# Designing a minibinder for a Nitrososphaerota phosphoesterase

The target is a phosphoesterase from Nitrososphaerota, or possibly one domain of it: MLVGIVSDTHDDLDRIRRAVQVFRERRVDVVIHCGDWVSPFSVREFKGLKVLSVLGNNDGDLLLLDKTLREMGSSLEGRFASIGLDNKKIAVIHGEYPELVEALIKSGMYDVVAHGHTHKRRCERFNDTLALNPGWDSVILYDEASGMAEFVEV

The starting binder is an 80-residue miniprotein: DLERRFREELLRRFGREFANIPDDDLNWFIRYFIRNYRRYRRDGSDSPYFRNLQRLFERNYGERPLEIFMKFVEEFLRRQ

Predicted starting complex, target first:
């Protein structure tokens, strides 16, 4: 599977549209949004993509965010998601609790830990776990088959 | 109570300006600004927390409804 990863979009329409364009052109199978959308209007920009999302610390209206995602065939997983791909397991968390992010990375339970919050790009390996953060200025394309992550500036 | 009073007064005074805005969308904006009014008082309308939302509002519903909404937020919060 080819997985798109984005986070901390904060209703920035120009960045959101560039991110969506990358995901469509690269034909990603699923998009993981690590939280801080803020409004459901940002969610609607992802129409046509399959999105799995967690909540960030600035996401306020759970009911409308959840409804908006479901109407597009996507899902809001709460504040944490454990996602089974074909061969890999991904933990997704926004990251407003840094010690929890590091605990997930060090746990040995996941092939990937995807997060946001810091707004800083991250691609680091701890033992067999890859820690990924797209930052504020890029998206990540994660290729499950190769286990490789690519940053694309947006 | 505050969200209800905001909505009632806004629509009583300016209801025609918001007639073409879906109820769910308008209610979301009202709730957001009311729930975040302490941040709004501290940081103002030009802060990152509110500037992108204003751009979204304007894009979806136009400059005139946004202008009225933001002026009403300022007036309503000043009285509180």

The site combines helical target residues (Leu13, Asp14, Pro40, Phe41, Ser42, Arg44, Leu64, Lys67) with loop residues (His10, Asp11, Asp12, Val38, Ser39, Asn58, Gly60, Asp61). The binder faces it with its second helix, which includes positions 24 to 39, and its third, which includes positions 49 to 61.

All structures and effects on binding here come from prediction, not laboratory measurement. Each round makes substitutions in the parent sequence, the best binder up to that point.

## Round 1

Changing tyrosine 49 to asparagine leaves the binder's predicted hold as it was. Tyr49 only grazes the target's Asn58, and Asn49 only grazes His10. The binder's Tyr32 also loses its packing on Val38. One marginal contact seems as good as another, and the parent stays.

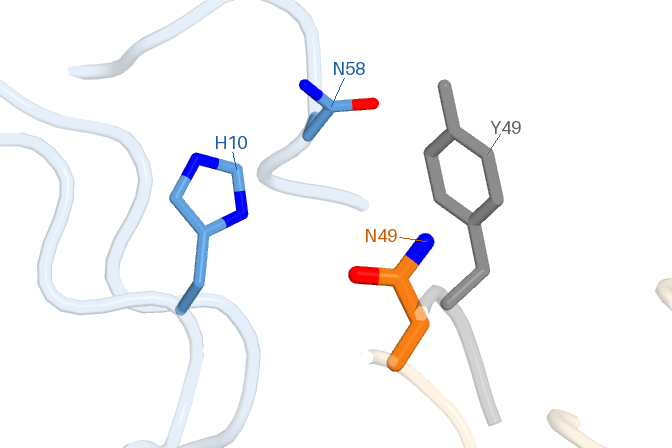
Tyrosine 49 (old side chain, gray) to asparagine (new, orange), with the target's His10 and Asn58 in blue. Each close-up shows one of several predicted models, with close polar atoms joined by dashes; only those that persist from model to model count as bonds in the text.

## Round 2

Arginine 59 to lysine: predicted binding holds steady. Lys59 packs against the target's Leu13 and Arg17 and forms a salt bridge with Glu45. Like the arginine, though, it puts a positive charge beside Arg17, which may limit the benefit. The parent is unchanged.

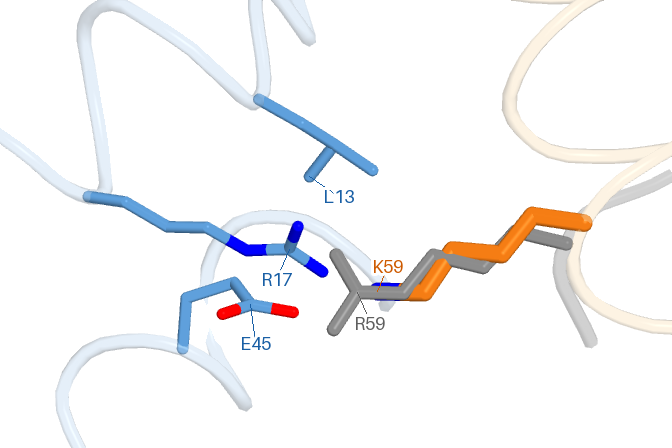
Arginine 59 to lysine, with the target's Leu13, Arg17 and Glu45.

## Round 3

With tyrosine 61 changed to phenylalanine, affinity is expected to increase. Tyr61 hardly reaches the target's Phe41, whereas Phe61 packs against it. Dropping the hydroxyl plausibly lets the ring settle against this nonpolar neighbor. Elsewhere, the binder's Arg55 gains a salt bridge to Asp14, and its Leu56 loses Leu13. Phe61 is carried forward.

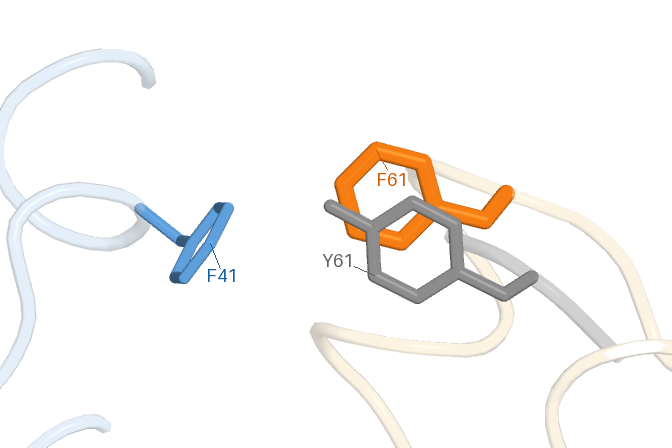
Tyrosine 61 to phenylalanine, with the target's Phe41.

## Round 4

Provided tryptophan 28 goes to histidine, leucine 56 to isoleucine, arginine 59 to methionine and asparagine 60 to threonine, the modelled hold loosens greatly. His28 hydrogen-bonds to the target's Asp61 but gives up the tryptophan's packing on Val38 and Phe41. Ile56 adds Leu13, Met59 removes the charge beside Arg17, and Thr60 packs on Phe41. The smaller, more polar ring at 28 is a suspect, but the substitutions cannot be separated. None is kept.

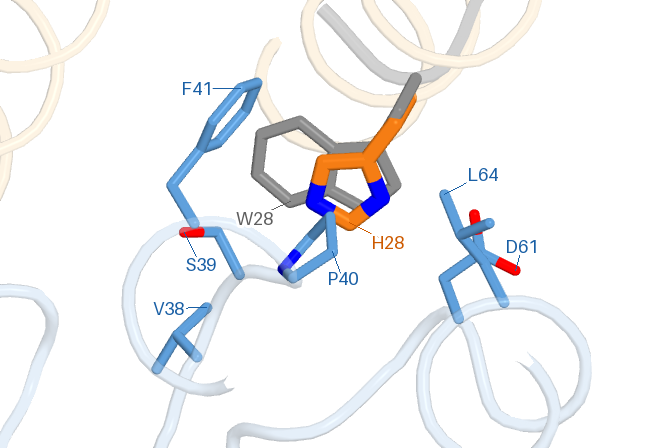
Tryptophan 28 to histidine, with the target's Val38, Ser39, Pro40, Phe41, Asp61 and Leu64.

## Round 5

Relative to the parent sequence, tryptophan 28 to phenylalanine makes the predicted interaction stronger. Phe28 keeps the target's Val38, Ser39, Pro40, Asp61 and Leu64, though it loses Phe41. The binder's Asp24 now packs on Leu64 and its Leu56 regains Leu13, while Arg55 loses its salt bridge. A compact, nonpolar ring may let the surrounding helices sit better. Phe28 joins the parent.

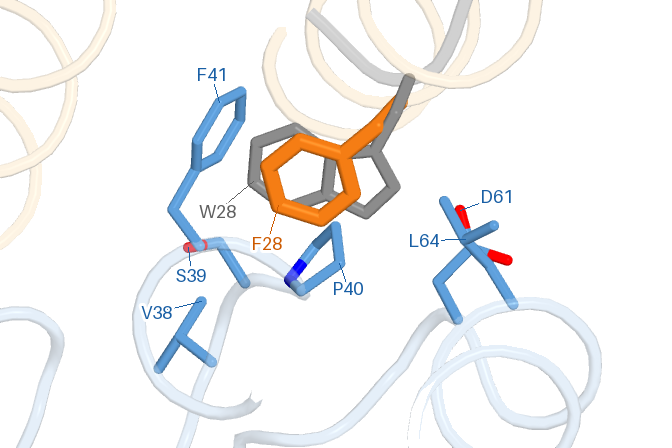
Tryptophan 28 to phenylalanine, with the target's Val38 through Phe41, Asp61 and Leu64.

## Round 6

For asparagine 60 to methionine, the computed effect on binding is unfavorable. Both side chains pack on the target's Phe41, but other contacts shift. The binder's Phe28 trades Val38 for Phe41, and its Asp24 loses both Leu64 and a salt bridge to Lys67. The longer side chain may nudge the binder out of position. Asn60 stays.

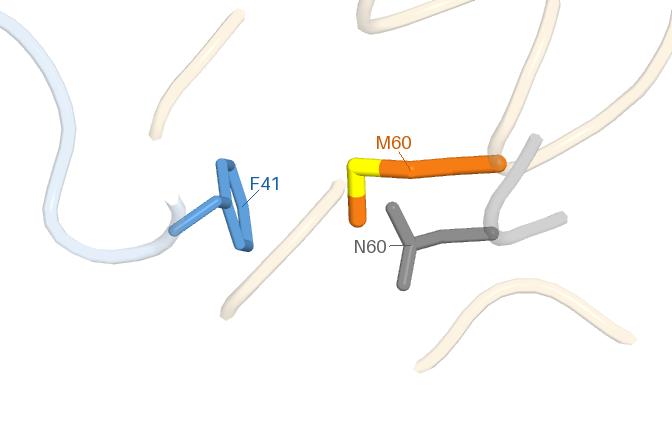
Asparagine 60 to methionine, with the target's Phe41.

## Round 7

Changing phenylalanine 61 to isoleucine leaves the predicted hold looser. Phe61 packs on the target's Phe41, while Ile61 makes no lasting contact. Being hydrophobic is apparently not enough without the ring's reach and flat face. Phe61 stays.

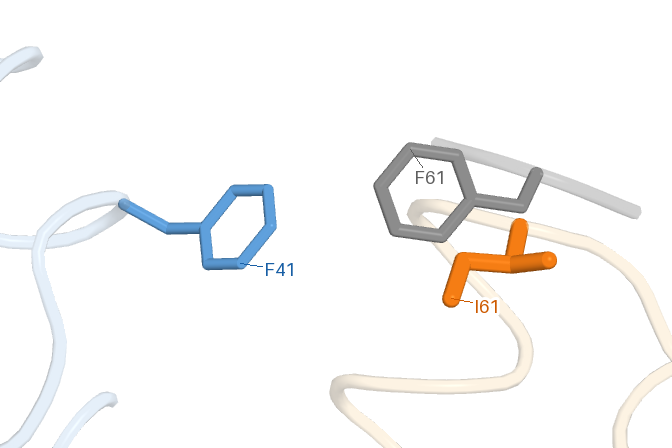
Phenylalanine 61 to isoleucine, with the target's Phe41.

## Round 8

Arginine 31 to glutamine, arginine 35 to glutamate, arginine 39 to lysine and arginine 59 to serine: predicted binding deteriorates sharply. The model cannot place this variant reliably, so only the old contacts are known. In the parent, Arg31 and Arg59 form salt bridges with the target's Asp61 and Asp14, while Arg35 and Arg39 hydrogen-bond to the Gly60 backbone and Asn58. Stripping positive charge near these acidic residues is a plausible cause. The set is dropped.

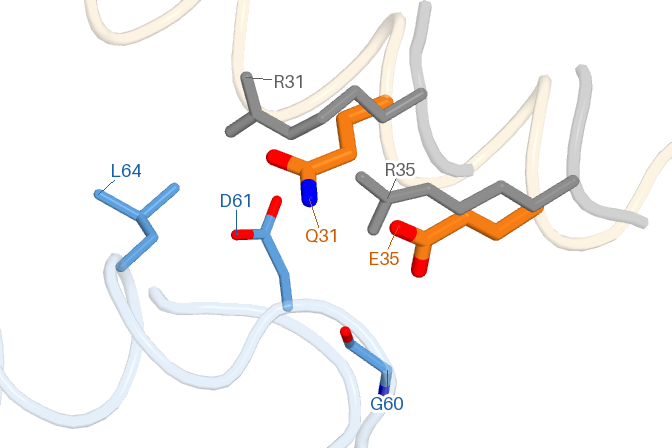
Arginine 31 to glutamine and arginine 35 to glutamate, laid onto the parent's pose beside the target's Gly60, Asp61 and Leu64.

## Round 9

With aspartate 24 changed to asparagine, tyrosine 49 to isoleucine, leucine 56 to phenylalanine and phenylalanine 61 to lysine, affinity is expected to fall steeply. No dependable pose emerges. The substitutions remove the charge paired with the target's Lys67, replace a ring resting on His10, add bulk near Asp11 and Leu13, and swap a partner of Phe41 for a charged chain. Any of these could contribute, and the parent stands.

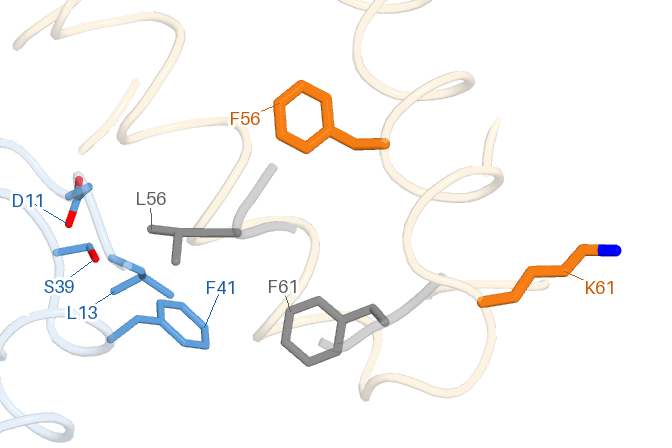
Leucine 56 to phenylalanine and phenylalanine 61 to lysine, laid onto the parent's pose beside the target's Asp11, Leu13, Ser39 and Phe41.

## Round 10

Provided tyrosine 49 becomes glutamine, the modelled hold tightens. In this parent, Tyr49 rests on the target's His10. Gln49 hydrogen-bonds to His10 and Asp11 and packs on Val38. An amide suits this polar loop, and glutamine's extra carbon may supply reach that asparagine lacks in round 1. Gln49 is carried forward.

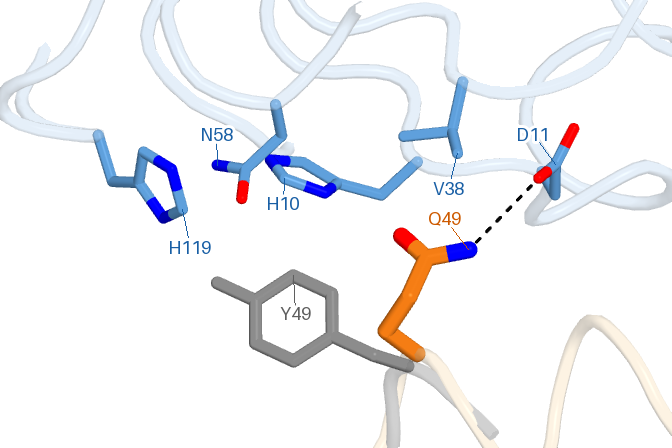
Tyrosine 49 to glutamine, with the target's His10, Asp11, Val38, Asn58 and His119.

## Round 11

Relative to the parent, changing aspartate 25, phenylalanine 28 and phenylalanine 29 to leucine, and arginine 39 to lysine, makes the predicted interaction far weaker. The variant has no trustworthy pose. It removes Asp25's salt bridge to the target's Arg44 and the rings that cover Val38 through Phe41. Those losses probably matter more than Arg39, which only brushes Asn58. Nothing is kept.

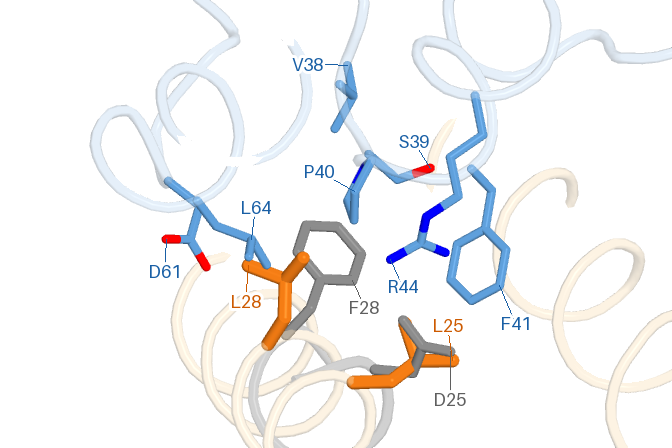
Phenylalanine 28 and aspartate 25 to leucine, laid onto the parent's pose beside the target's Val38 through Phe41, Arg44, Asp61 and Leu64.

## Round 12

For aspartate 24 to tryptophan, phenylalanine 29 to isoleucine, leucine 53 to histidine and leucine 56 to methionine, the computed effect is strongly unfavorable. Ile29 and Met56 keep their predecessors' contacts, and His53 gains a hydrogen bond to the target's Asp11. However, Trp24 cannot form the salt bridge to Lys67, and the binder's Tyr32, Arg35 and Gln49 lose contacts with Val38, Gly60 and His10. These scattered losses may outweigh the gains. The parent stays.

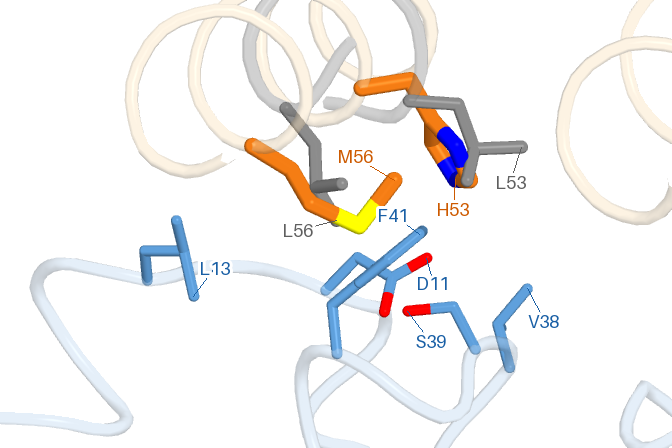
Leucine 56 to methionine and leucine 53 to histidine, with the target's Asp11, Leu13, Val38, Ser39 and Phe41.

## Round 13

Changing phenylalanine 29 to methionine, glutamine 49 to threonine, leucine 53 to threonine and arginine 59 to valine leaves the predicted hold tighter. Thr53 hydrogen-bonds to the target's Asp11, which Leu53 only skims. Val59 packs on Leu13, giving up a salt bridge to Asp14 but removing the repulsion with Arg17.

There are costs: Thr49 loses the glutamine's contacts, and Met29 and Asn60 ease away from the target's Phe41, although the binder's Phe28 and Phe57 now pack against it. No single substitution can claim the gain, and all four enter the parent.

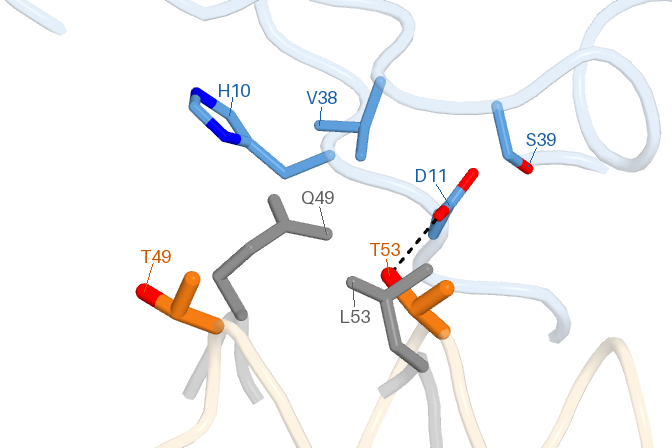
Glutamine 49 and leucine 53 to threonine, with the target's His10, Asp11, Val38 and Ser39.

## Round 14

Aspartate 24 to glutamate, arginine 55 to alanine, leucine 56 to tryptophan and asparagine 60 to arginine: predicted binding deteriorates severely. The pose is too uncertain to read. Glu24 keeps its charge, but Ala55 cannot pair with the target's Asp14. Trp56 may crowd the space by Asp11, Leu13 and Phe41, and Arg60 adds bulk beside Phe41. The set is discarded.

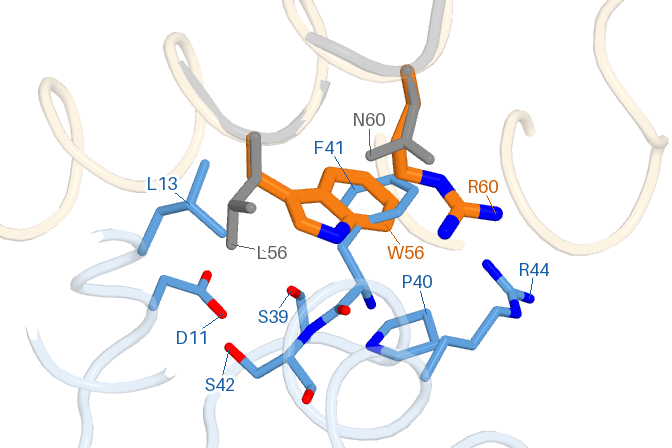
Leucine 56 to tryptophan and asparagine 60 to arginine, laid onto the parent's pose beside the target's Asp11, Leu13, Ser39 through Ser42 and Arg44.

## Round 15

With aspartate 24 changed to asparagine, aspartate 25 to tyrosine, phenylalanine 28 to tryptophan and leucine 56 to isoleucine, affinity is expected to drop a long way. Packing survives and even spreads, with Tyr25 adding the target's Pro40 and Ile56 adding Ser42. But the salt bridges to Lys67 and Arg44 are gone, and Trp28 undoes round 5. Extra packing seems a poor replacement for paired charges, and the parent is retained.

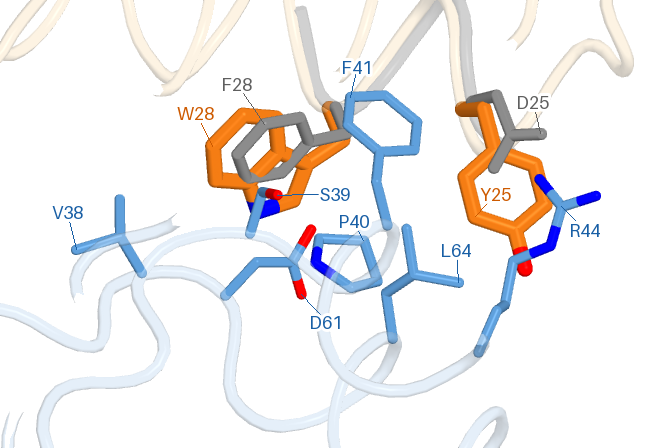
Phenylalanine 28 to tryptophan and aspartate 25 to tyrosine, with the target's Val38 through Phe41, Arg44, Asp61 and Leu64.

## Round 16

Provided arginine 39 becomes leucine, the modelled hold stays about the same. Arg39 only brushes the target's Asn58, and Leu39 has no stable contact, so there seems little to lose here. The parent keeps Arg39.

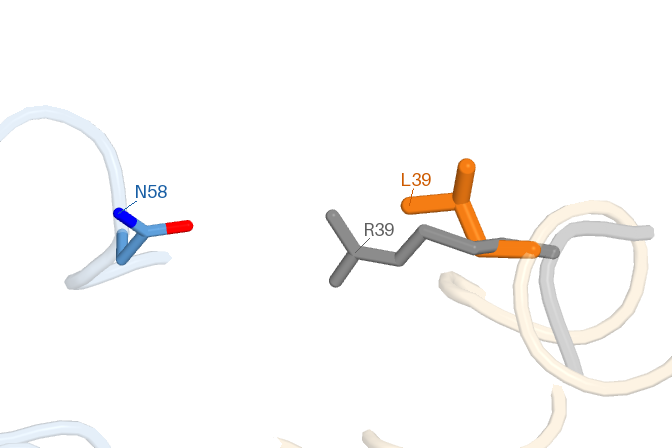
Arginine 39 to leucine, with the target's Asn58.

## Round 17

Relative to the parent, arginine 35 to valine, arginine 39 to tyrosine, threonine 53 to alanine and arginine 55 to lysine make the predicted interaction much weaker. Lys55 preserves the salt bridge to the target's Asp14, and Tyr39 gives up only a faint contact. Likelier causes are Val35 losing Gly60 and Ala53 losing the hydrogen bond to Asp11. The binder's Phe57 also leaves Phe41 as Asn60 moves in. None is adopted.

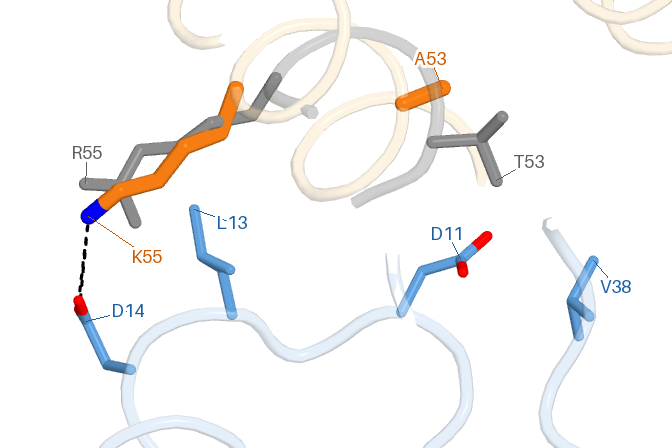
Arginine 55 to lysine and threonine 53 to alanine, with the target's Asp11, Leu13, Asp14 and Val38.

## Round 18

For asparagine 60 to phenylalanine, the computed effect on binding is unfavorable. Phe60 packs on the target's Phe41, which Asn60 scarcely meets, and the binder's Leu56 gains Ser42. These contacts do not explain the decline, though it echoes the methionine in round 6. Asn60 stays.

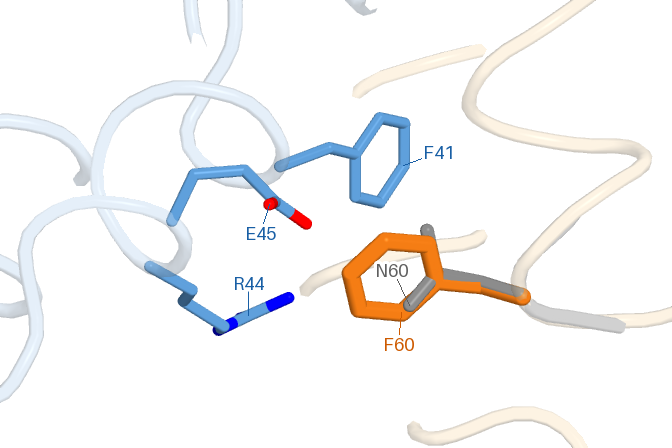
Asparagine 60 to phenylalanine, with the target's Phe41, Arg44 and Glu45.

## Round 19

Changing aspartate 25 to lysine leaves the predicted hold far looser, with no reliable pose. Asp25 packs on the target's Phe41 and forms a salt bridge with Arg44. Lysine presumably turns that attraction into repulsion, and because it is the only substitution, the loss traces to this position. Asp25 stays.

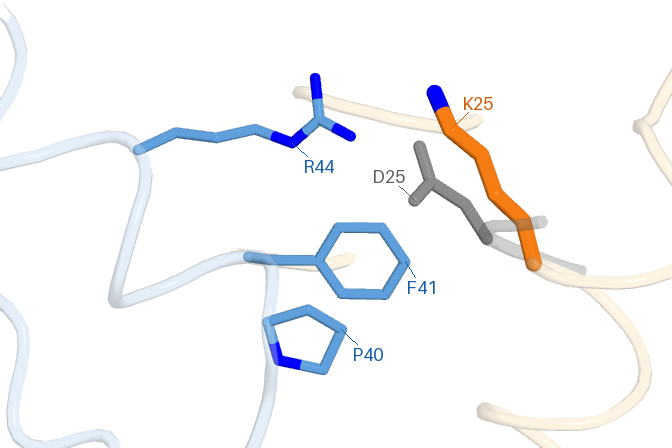
Aspartate 25 to lysine, laid onto the parent's pose beside the target's Pro40, Phe41 and Arg44.

## What this target wants

The best design overall comes from round 13: DLERRFREELLRRFGREFANIPDDDLNFMIRYFIRNYRRYRRDGSDSPTFRNTQRLFEVNFGERPLEIFMKFVEEFLRRQ

It differs from the start at Phe28, Met29, Thr49, Thr53, Val59 and Phe61. It is predicted to bind far better, and its interface is modelled with confidence.

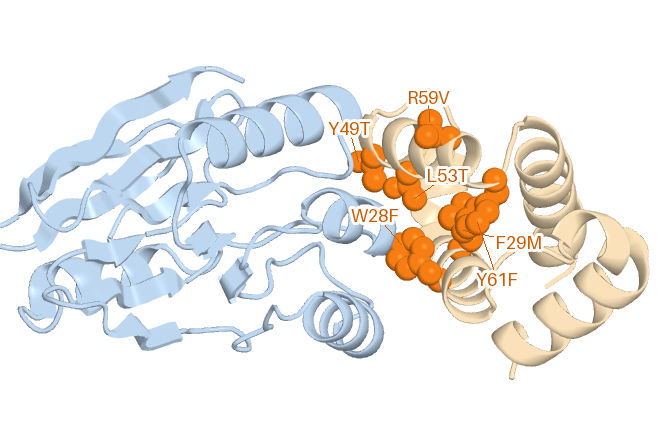
The final complex, with the target in pale blue, the binder in pale orange and side chains that differ from the start as orange spheres.

The predictions favor a nonpolar center built around the target's Phe41, supplied by the binder's Phe28, Leu56, Phe57 and Phe61. Phenylalanine outperforms tryptophan at 28, and both tyrosine and isoleucine at 61. Every variant that replaces Leu56 fares badly, though always alongside other changes.

Around that center, the model prefers complementary charges: the binder's Asp24 with Lys67, Asp25 with Arg44, Arg31 with Asp61 and Arg55 with Asp14. The evidence is most direct for Asp25. It also favors a hydrogen-bond donor facing the target's Asp11, either Gln49 or, as part of a group, Thr53. That same group puts an uncharged valine at 59 against Leu13. Position 39 appears tolerant.

The predictions argue against a positive charge at 25, large hydrophobic side chains at 60, and giving up the aspartates at 24 and 25 for extra packing.